# Shaping a nanobody against Shewanella phosphoglycerate mutase

A glutamate on a loop of Shewanella phosphoglycerate mutase sits among nonpolar side chains from the starting nanobody's framework and all three of its binding loops, the CDRs. Elsewhere in the site, the target's arginines and a lysine pair with acidic binder residues. Every structure and binding effect described here is computed, and none has been measured.

Target sequence: MSNASASTSHKTSTIFLVRHGEKQTGEDPQLTEQGKNRALALANTLSAIKLDAVYSTQYQRTEQTALPTANSQYLKISYYNPRELAEFASQLQLNSGAKVLVVGHSNTTPKLVNLLGGEPGTEINEKSEFDRLYIVTIFAPSSSEKPAAQVSTTLLKY

Starting nanobody: QVQLQESGGGLVQAGGSLRLSCTTSGFTSSIDILSWFRQAPGEEREFVGAIELVFDSTDYADSVKGRFTISRDNAKNTFYLQMNSLKTEDTAVYYCAAIVRPRSLSGRYKLYWGQGTQVTVSS

Predicted starting complex, target first:
């Protein structure tokens, strides 16, 4: 029975977070051609990484942003509720060792970075910024005197 | 029973202003998106603007940007379309609409429509 999970080596979780691509006008708008090209660029940017999951909210623009990555990785899109980001952050933190993509919105993406313990930086310019790629890395707790989880945030543009 | 009721339509001269209201009632789940559409005689229904309540963000059709503003009063369950600098081409029946998304991630969203209110802009 010795639960060897206590002896499991420390694992690093990596969460890639983006806002949806450029979108049309409408109540639940789809991506523009530029947004669809951005979704393809995202899939290419992440192509050297084996993802364990791709998450999206249930909006056309976020689904369409996530879909090329999900398809190229042979994954189904998993949905999260943007009204319950704290719960979703906890879920992501418990999935130790995973590498995941999370597609969200101009307000929710930085908020989720913050809830994961990362540094969201400046507010996303809702009118013009569709190219932020947040990389939040959660390091397994150190074993001894400093048990607090450590979180690193890197912001790229793609 | 879920209801969306528009009011505030009427006759207004070009260059004038009008404020439409949409009162919501009977919703058991939180509304996710509130939107305005319009339909002129002989035309297809067209998007005017929306507010996404979770994200506190608004979007407008190009034809109305800078002239129309969406706002809301949560205490009254009422959502507004302020229409300024009205033109004769703004003449239409205006509809409010709501998308409700279930808390369950396996559920499907539902779209509800109001009955419409006539706006007539005379020259």
């Amino acid at each position: 029975m010795s639960n060897a999970s206590a002896s499991t080596s420390h694992k690093t979780s990596t969460i890639f977070l983006v806002r949806h691509g450029e979108k049309q006008t409408g109540e639940d708008p789809q991506l523009t051609e530029q947004g669809k090209n951005r979704a393809l660029a995202l899939a290419n940017t992440l192509s050297a990484i084996k993802l364990d999951a791709v998450y999206s909210t249930q909006y056309q623009r976020t689904e369409q942003t996530a879909l090329p990555t999900a398809n190229s990785q042979y994954l189904k899109i998993s949905y999260y509720n943007p009204r319950e980001l704290a719960e979703f952050a906890s879920q992501l933190q418990l999935n130790s060792g995973a590498k995941v993509l999370v597609v969200g919105h101009s307000n929710t993406t930085p908020k989720l970075v913050n809830l994961l313990g990362g540094e969201p930086g400046t507010e996303i310019n809702e009118k013009s910024e569709f190219d932020r790629l947040y990389i939040v890395t959660i390091f397994a707790p150190s074993s001894s005197e400093k048990p607090a989880a450590q979180v690193s945030t890197t912001l790229l543009k793609y | 029973q879920v209801q969306l009721q528009e009011s505030g339509g009427g006759l207004v001269q070009a260059g004038g202003s009008l404020r439409l209201s949409c009162t919501t009632s009977g919703f058991t789940s939180s509304i996710d998106i509130l939107s305005w559409f319009r339909q002129a005689p002989g035309e297809e229904r067209e998007f005017v603007g929306a507010i996404e309540l979770v994200f506190d963000s608004t979007d407008y059709a190009d034809s109305v940007k800078g002239r129309f503003t969406i706002s809301r009063d949560n205490a009254k369950n009422t959502f507004y379309l302020q229409m300024n600098s009205l033109k004769t081409e703004d003449t239409a029946v205006y509809y409010c609409a709501a998308i409700v998304r279930p808390r369950s991630l396996s559920g499907r969203y539902k779209l509800y429509w109001g009955q419409g209110t006539q706006v007539t802009v005379s020259s």

Numbering runs sequentially along each chain, without an antibody scheme. Each round applies one or two swaps to the working design, the best variant so far.

## Around target Glu27

The first round pairs I99L with L111T in CDR3, and the calculation strongly favors the result. Binder Leu99 lies against target Glu27, as isoleucine did, while Thr111 grazes that glutamate where leucine had no lasting contact. A small polar group may suit the nearby carboxylate, but neither swap can be credited separately. Both enter the working design.

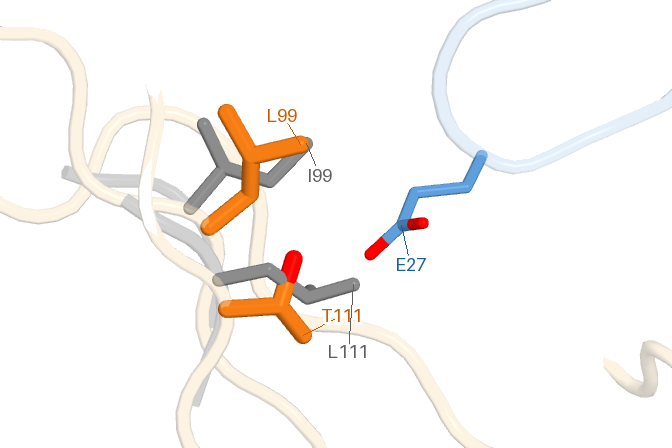
I99L and L111T beside Glu27, with old side chains gray, new ones orange and target residues blue. These views use one predicted model apiece and draw its polar contacts as dashes; the text counts only contacts that most of the models share.

## Facing target Arg83 and Arg61

V54Y, in CDR2, is strongly disfavored. Binder Val54 rests against target Pro82 and Arg83, and tyrosine keeps both contacts while adding a hydrogen bond to the Pro82 backbone. However, binder Phe55 loses its packing against target Asn107, and binder Arg101 comes near the similarly charged Arg83. The larger ring may disturb its neighbors more than the new bond repays. Valine stays.

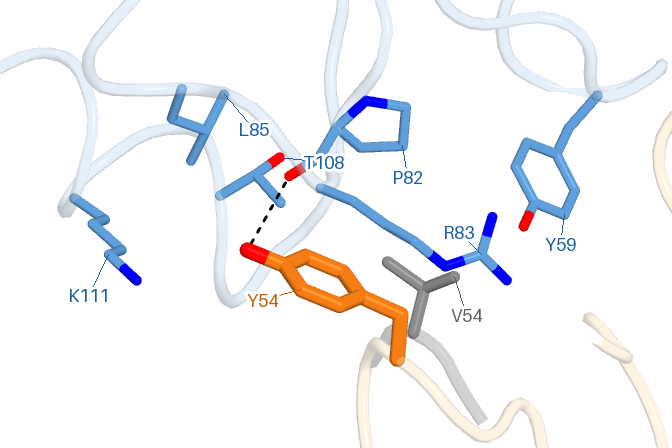
V54Y with target residues including Pro82, Arg83 and Thr108.

The next round tries D32V in CDR1, which the calculation disfavors by a wide margin. Binder Asp32 forms a salt bridge with target Arg83, something uncharged valine cannot do. The variant has no reliably modelled position on the target, so blaming the lost bridge is an inference. Aspartate is kept.

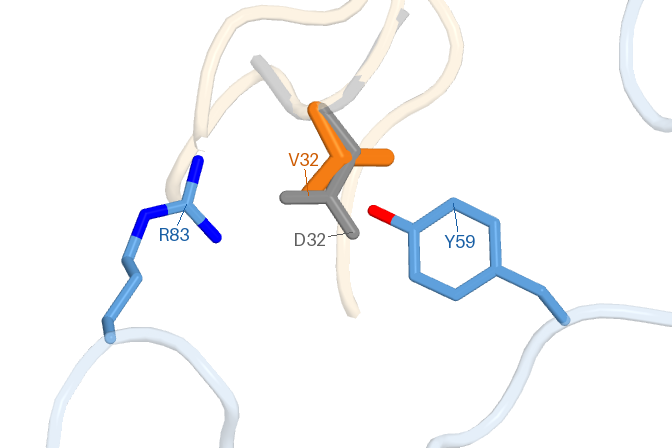
D32V laid onto the earlier design's pose, near target Tyr59 and Arg83.

E52A, in CDR2, is heavily disfavored. Alanine removes the carboxylate through which binder Glu52 pairs with target Arg61. That charge pair probably helps anchor the nanobody, although the variant's placement is too uncertain to inspect. Glu52 remains.

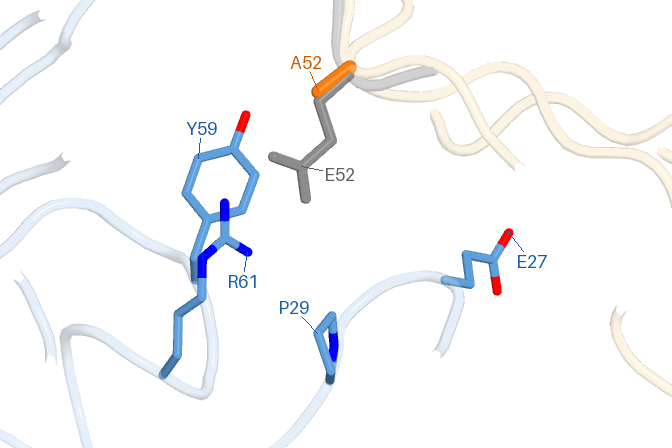
E52A superimposed on the earlier design's pose, with target Glu27, Tyr59 and Arg61.

## CDR1 and CDR3 along target Gln58 and Tyr59

R101L leaves the calculation essentially indifferent. Binder Arg101 makes a salt bridge with target Asp28, hydrogen-bonds to the Gln58 backbone and leans on Gln58 and Tyr59. Leucine retains only the Tyr59 contact. The contacts do not explain why these losses cost so little, a reminder that a modelled salt bridge can be dispensable. The working design keeps arginine.

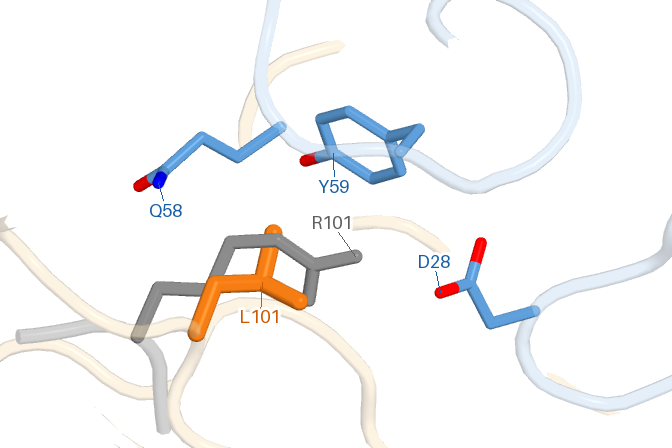
R101L beside target Asp28, Gln58 and Tyr59.

Combining D32S with Y109N gives a strongly disfavored variant, which is set aside. Serine gives up the charge facing target Arg83, while asparagine replaces a CDR3 tyrosine that hydrogen-bonds to the target's Gln58 backbone. No dependable arrangement of the complex emerges, and either swap could contribute.

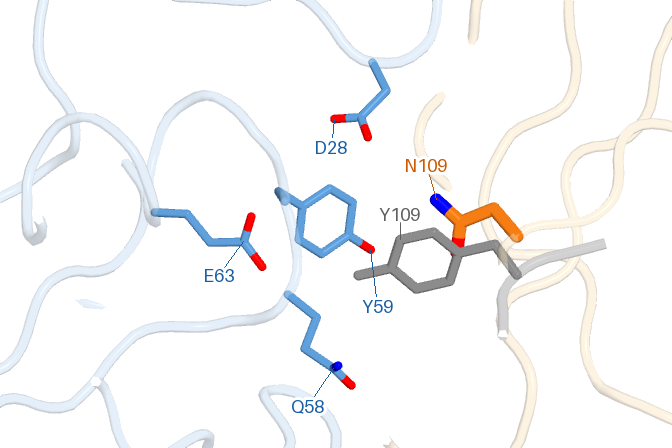
Y109N with target Asp28, Gln58, Tyr59 and Glu63.

I33T together with L105S is disfavored. Binder Ile33 touches target Glu27, Asp28 and Tyr59, whereas threonine only skims Glu27. Binder Leu105 lies against target Tyr79 and Tyr80 and makes a backbone hydrogen bond to Gln58, whereas serine just reaches Gln58. Lost nonpolar packing at either position is a plausible cause, and neither swap is kept.

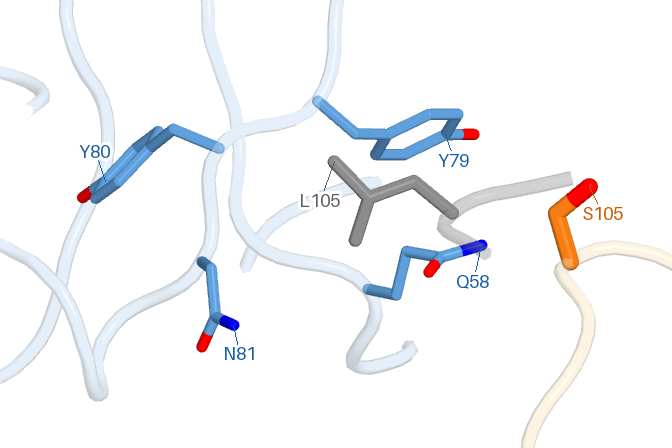
L105S near target Gln58, Tyr79, Tyr80 and Asn81.

A round with S35N and L105F is sharply disfavored. Both swaps enlarge binder residues already touching the target, Ser35 at Glu27 and Leu105 at Tyr79 and Tyr80. Crowding is possible, but without a trustworthy model of the variant it remains a guess. The working design is unchanged.

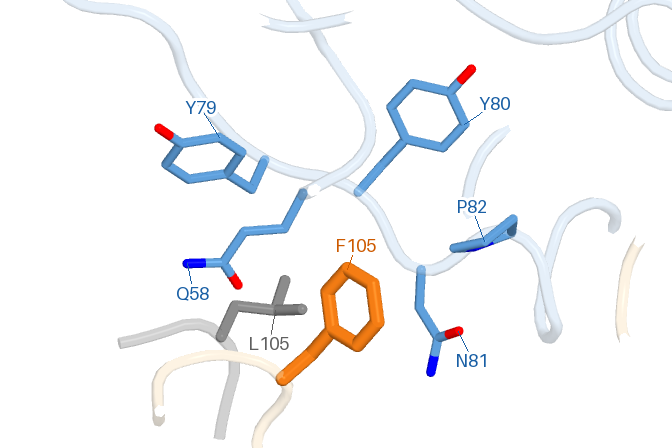
L105F with target Gln58 and the stretch from Tyr79 to Pro82.

Y109M is favored by the calculation. The binder trades tyrosine's hydrogen bond to the target's Gln58 backbone for methionine's packing against Gln58 and Tyr59. Binder Asp32 also settles against target Tyr59 and Leu99 against Asp28, though Phe55 loses a backbone hydrogen bond to Asn107. A flexible nonpolar chain seems to fit this surface better than a rigid ring. Met109 is carried forward.

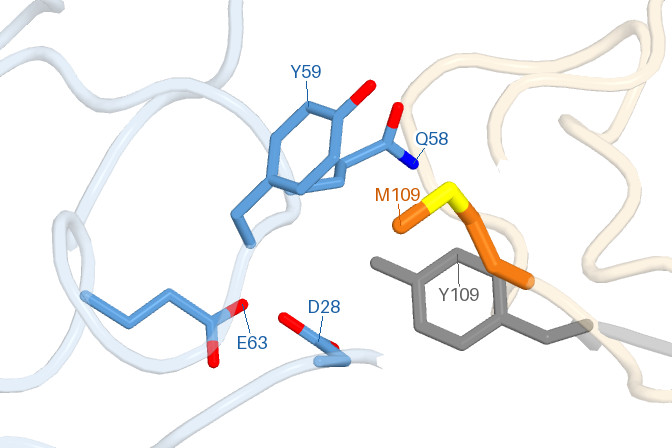
Y109M among target Asp28, Gln58, Tyr59 and Glu63.

Next come D32F and M109S, a pair the calculation strongly disfavors. Phenylalanine cannot reproduce aspartate's salt bridge to target Arg83 or its hydrogen bond to Tyr59, and serine offers little of methionine's packing surface. The variant cannot be placed with confidence, and the two effects cannot be separated. Both swaps are dropped.

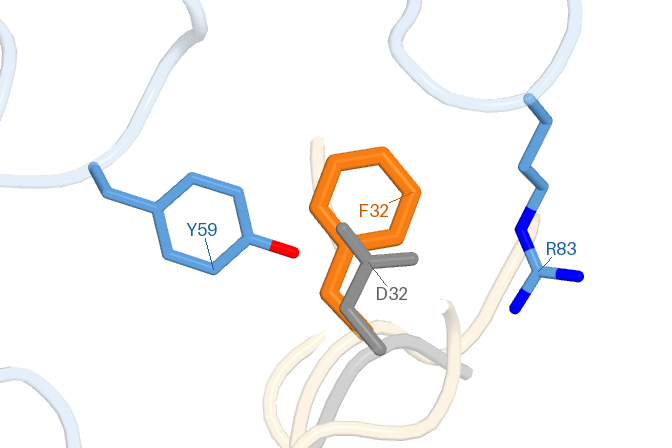
D32F next to target Tyr59 and Arg83.

M109N on its own is disfavored. Asparagine gives up the packing against target Gln58 and Tyr59 and merely brushes Asp28. Binder Asp32 and Ile33 also stop packing against Tyr59, as does Leu99 against Asp28. This suggests that methionine helps seat its neighbors, and it stays in the working design.

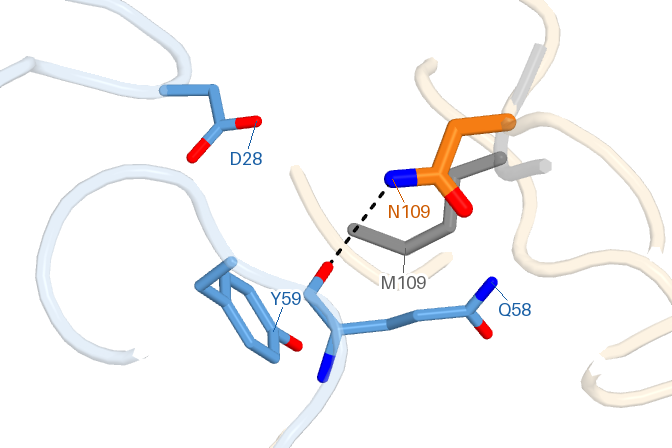
M109N beside target Asp28, Gln58 and Tyr59.

Trimming a single carbon with I33V is favored. Valine holds on to target Glu27 but gives up isoleucine's contact with Tyr59, and binder Phe47 no longer touches Glu27. These losses do not account for the predicted gain, though a smaller side chain might ease crowding. Val33 joins the working design.

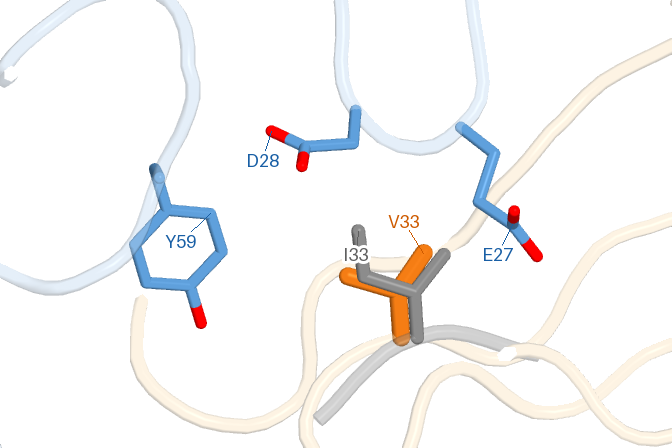
I33V with target Glu27, Asp28 and Tyr59.

M109W is disfavored by a large margin. Tryptophan still meets target Tyr59, but replaces methionine's packing against Gln58 with a hydrogen bond to that residue's backbone, much like the original tyrosine. The packing of binder Asp32 against Tyr59 and of Leu99 against Asp28 disappears. Bulky rings here may keep the surrounding surfaces apart, and methionine is retained.

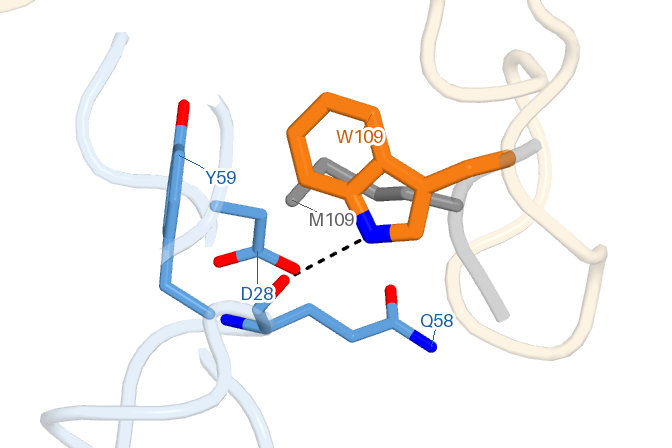
M109W near target Asp28, Gln58 and Tyr59.

## Between target Tyr59 and the Arg83 loop

D32N paired with M109N is strongly disfavored. Binder Asn32 hydrogen-bonds to target Tyr59 and Arg83 but lacks aspartate's salt bridge, while Asn109 makes only glancing contact with Asp28 and Gln58 in place of methionine's packing. M109N alone cost less, which hints that the charge at position 32 matters, although that round preceded I33V. Neither swap is adopted.

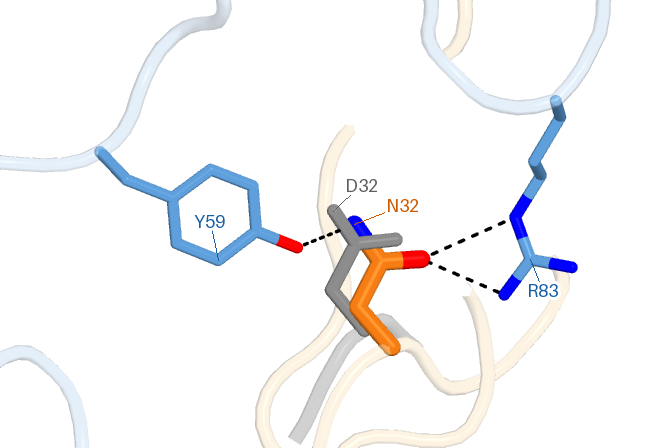
D32N beside target Tyr59 and Arg83.

With R101Y, the calculation disfavors the variant. In the current working design, binder Arg101 hydrogen-bonds to target Gln58 and Asn81 and rests against Asn81 and Pro82, close to positively charged Arg83. Tyrosine removes that like-charge pairing, touches Gln58, Tyr59, Asn81 and Pro82, and bonds to the Tyr80 backbone. Losing arginine's hydrogen bonds and binder Leu99's contact with Asp28 may outweigh this. Since leucine was tolerated earlier, the ring's shape is a likelier cause than the missing charge. Arg101 stays.

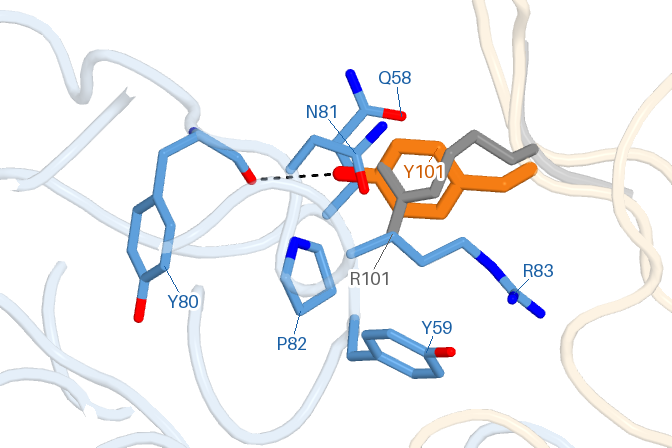
R101Y with target Gln58, Tyr59 and the stretch from Tyr80 to Arg83.

## The whole interface

The best design overall carries I33V, I99L, Y109M and L111T. The calculation strongly favors it over the start, and its interface is modelled with confidence.

Final nanobody: QVQLQESGGGLVQAGGSLRLSCTTSGFTSSIDVLSWFRQAPGEEREFVGAIELVFDSTDYADSVKGRFTISRDNAKNTFYLQMNSLKTEDTAVYYCAALVRPRSLSGRMKTYWGQGTQVTVSS

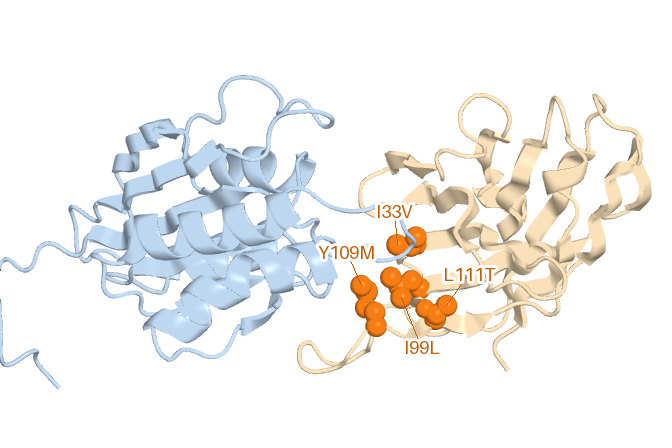
The final complex, with the target pale blue, the binder pale orange and side chains that differ from the start as orange spheres.

The predictions favor a binder that meets this target's arginines with acids: Asp32 opposite Arg83, and Glu52 opposite Arg61. Around target Glu27, they favor compact nonpolar residues, Val33 and Leu99, alongside Ser35 and Thr111, which hydrogen-bond to it in the final model. Of these four, only position 33 was varied alone. Binder Phe37, Phe47 and Phe55 add packing and Asp59 pairs with target Lys23, though none of these was varied.

Against target Gln58 and Tyr59, flexible, nonpolar Met109 is preferred to both aromatic rings and asparagine. Leu105 covers target Tyr79 and Tyr80, and both paired swaps that replaced it were disfavored. Position 101 accepted leucine about as well as arginine in an earlier working design. The predictions argue against neutralizing positions 32 or 52 and against large rings at 54, 101 or 109, even when the ring brings a new hydrogen bond.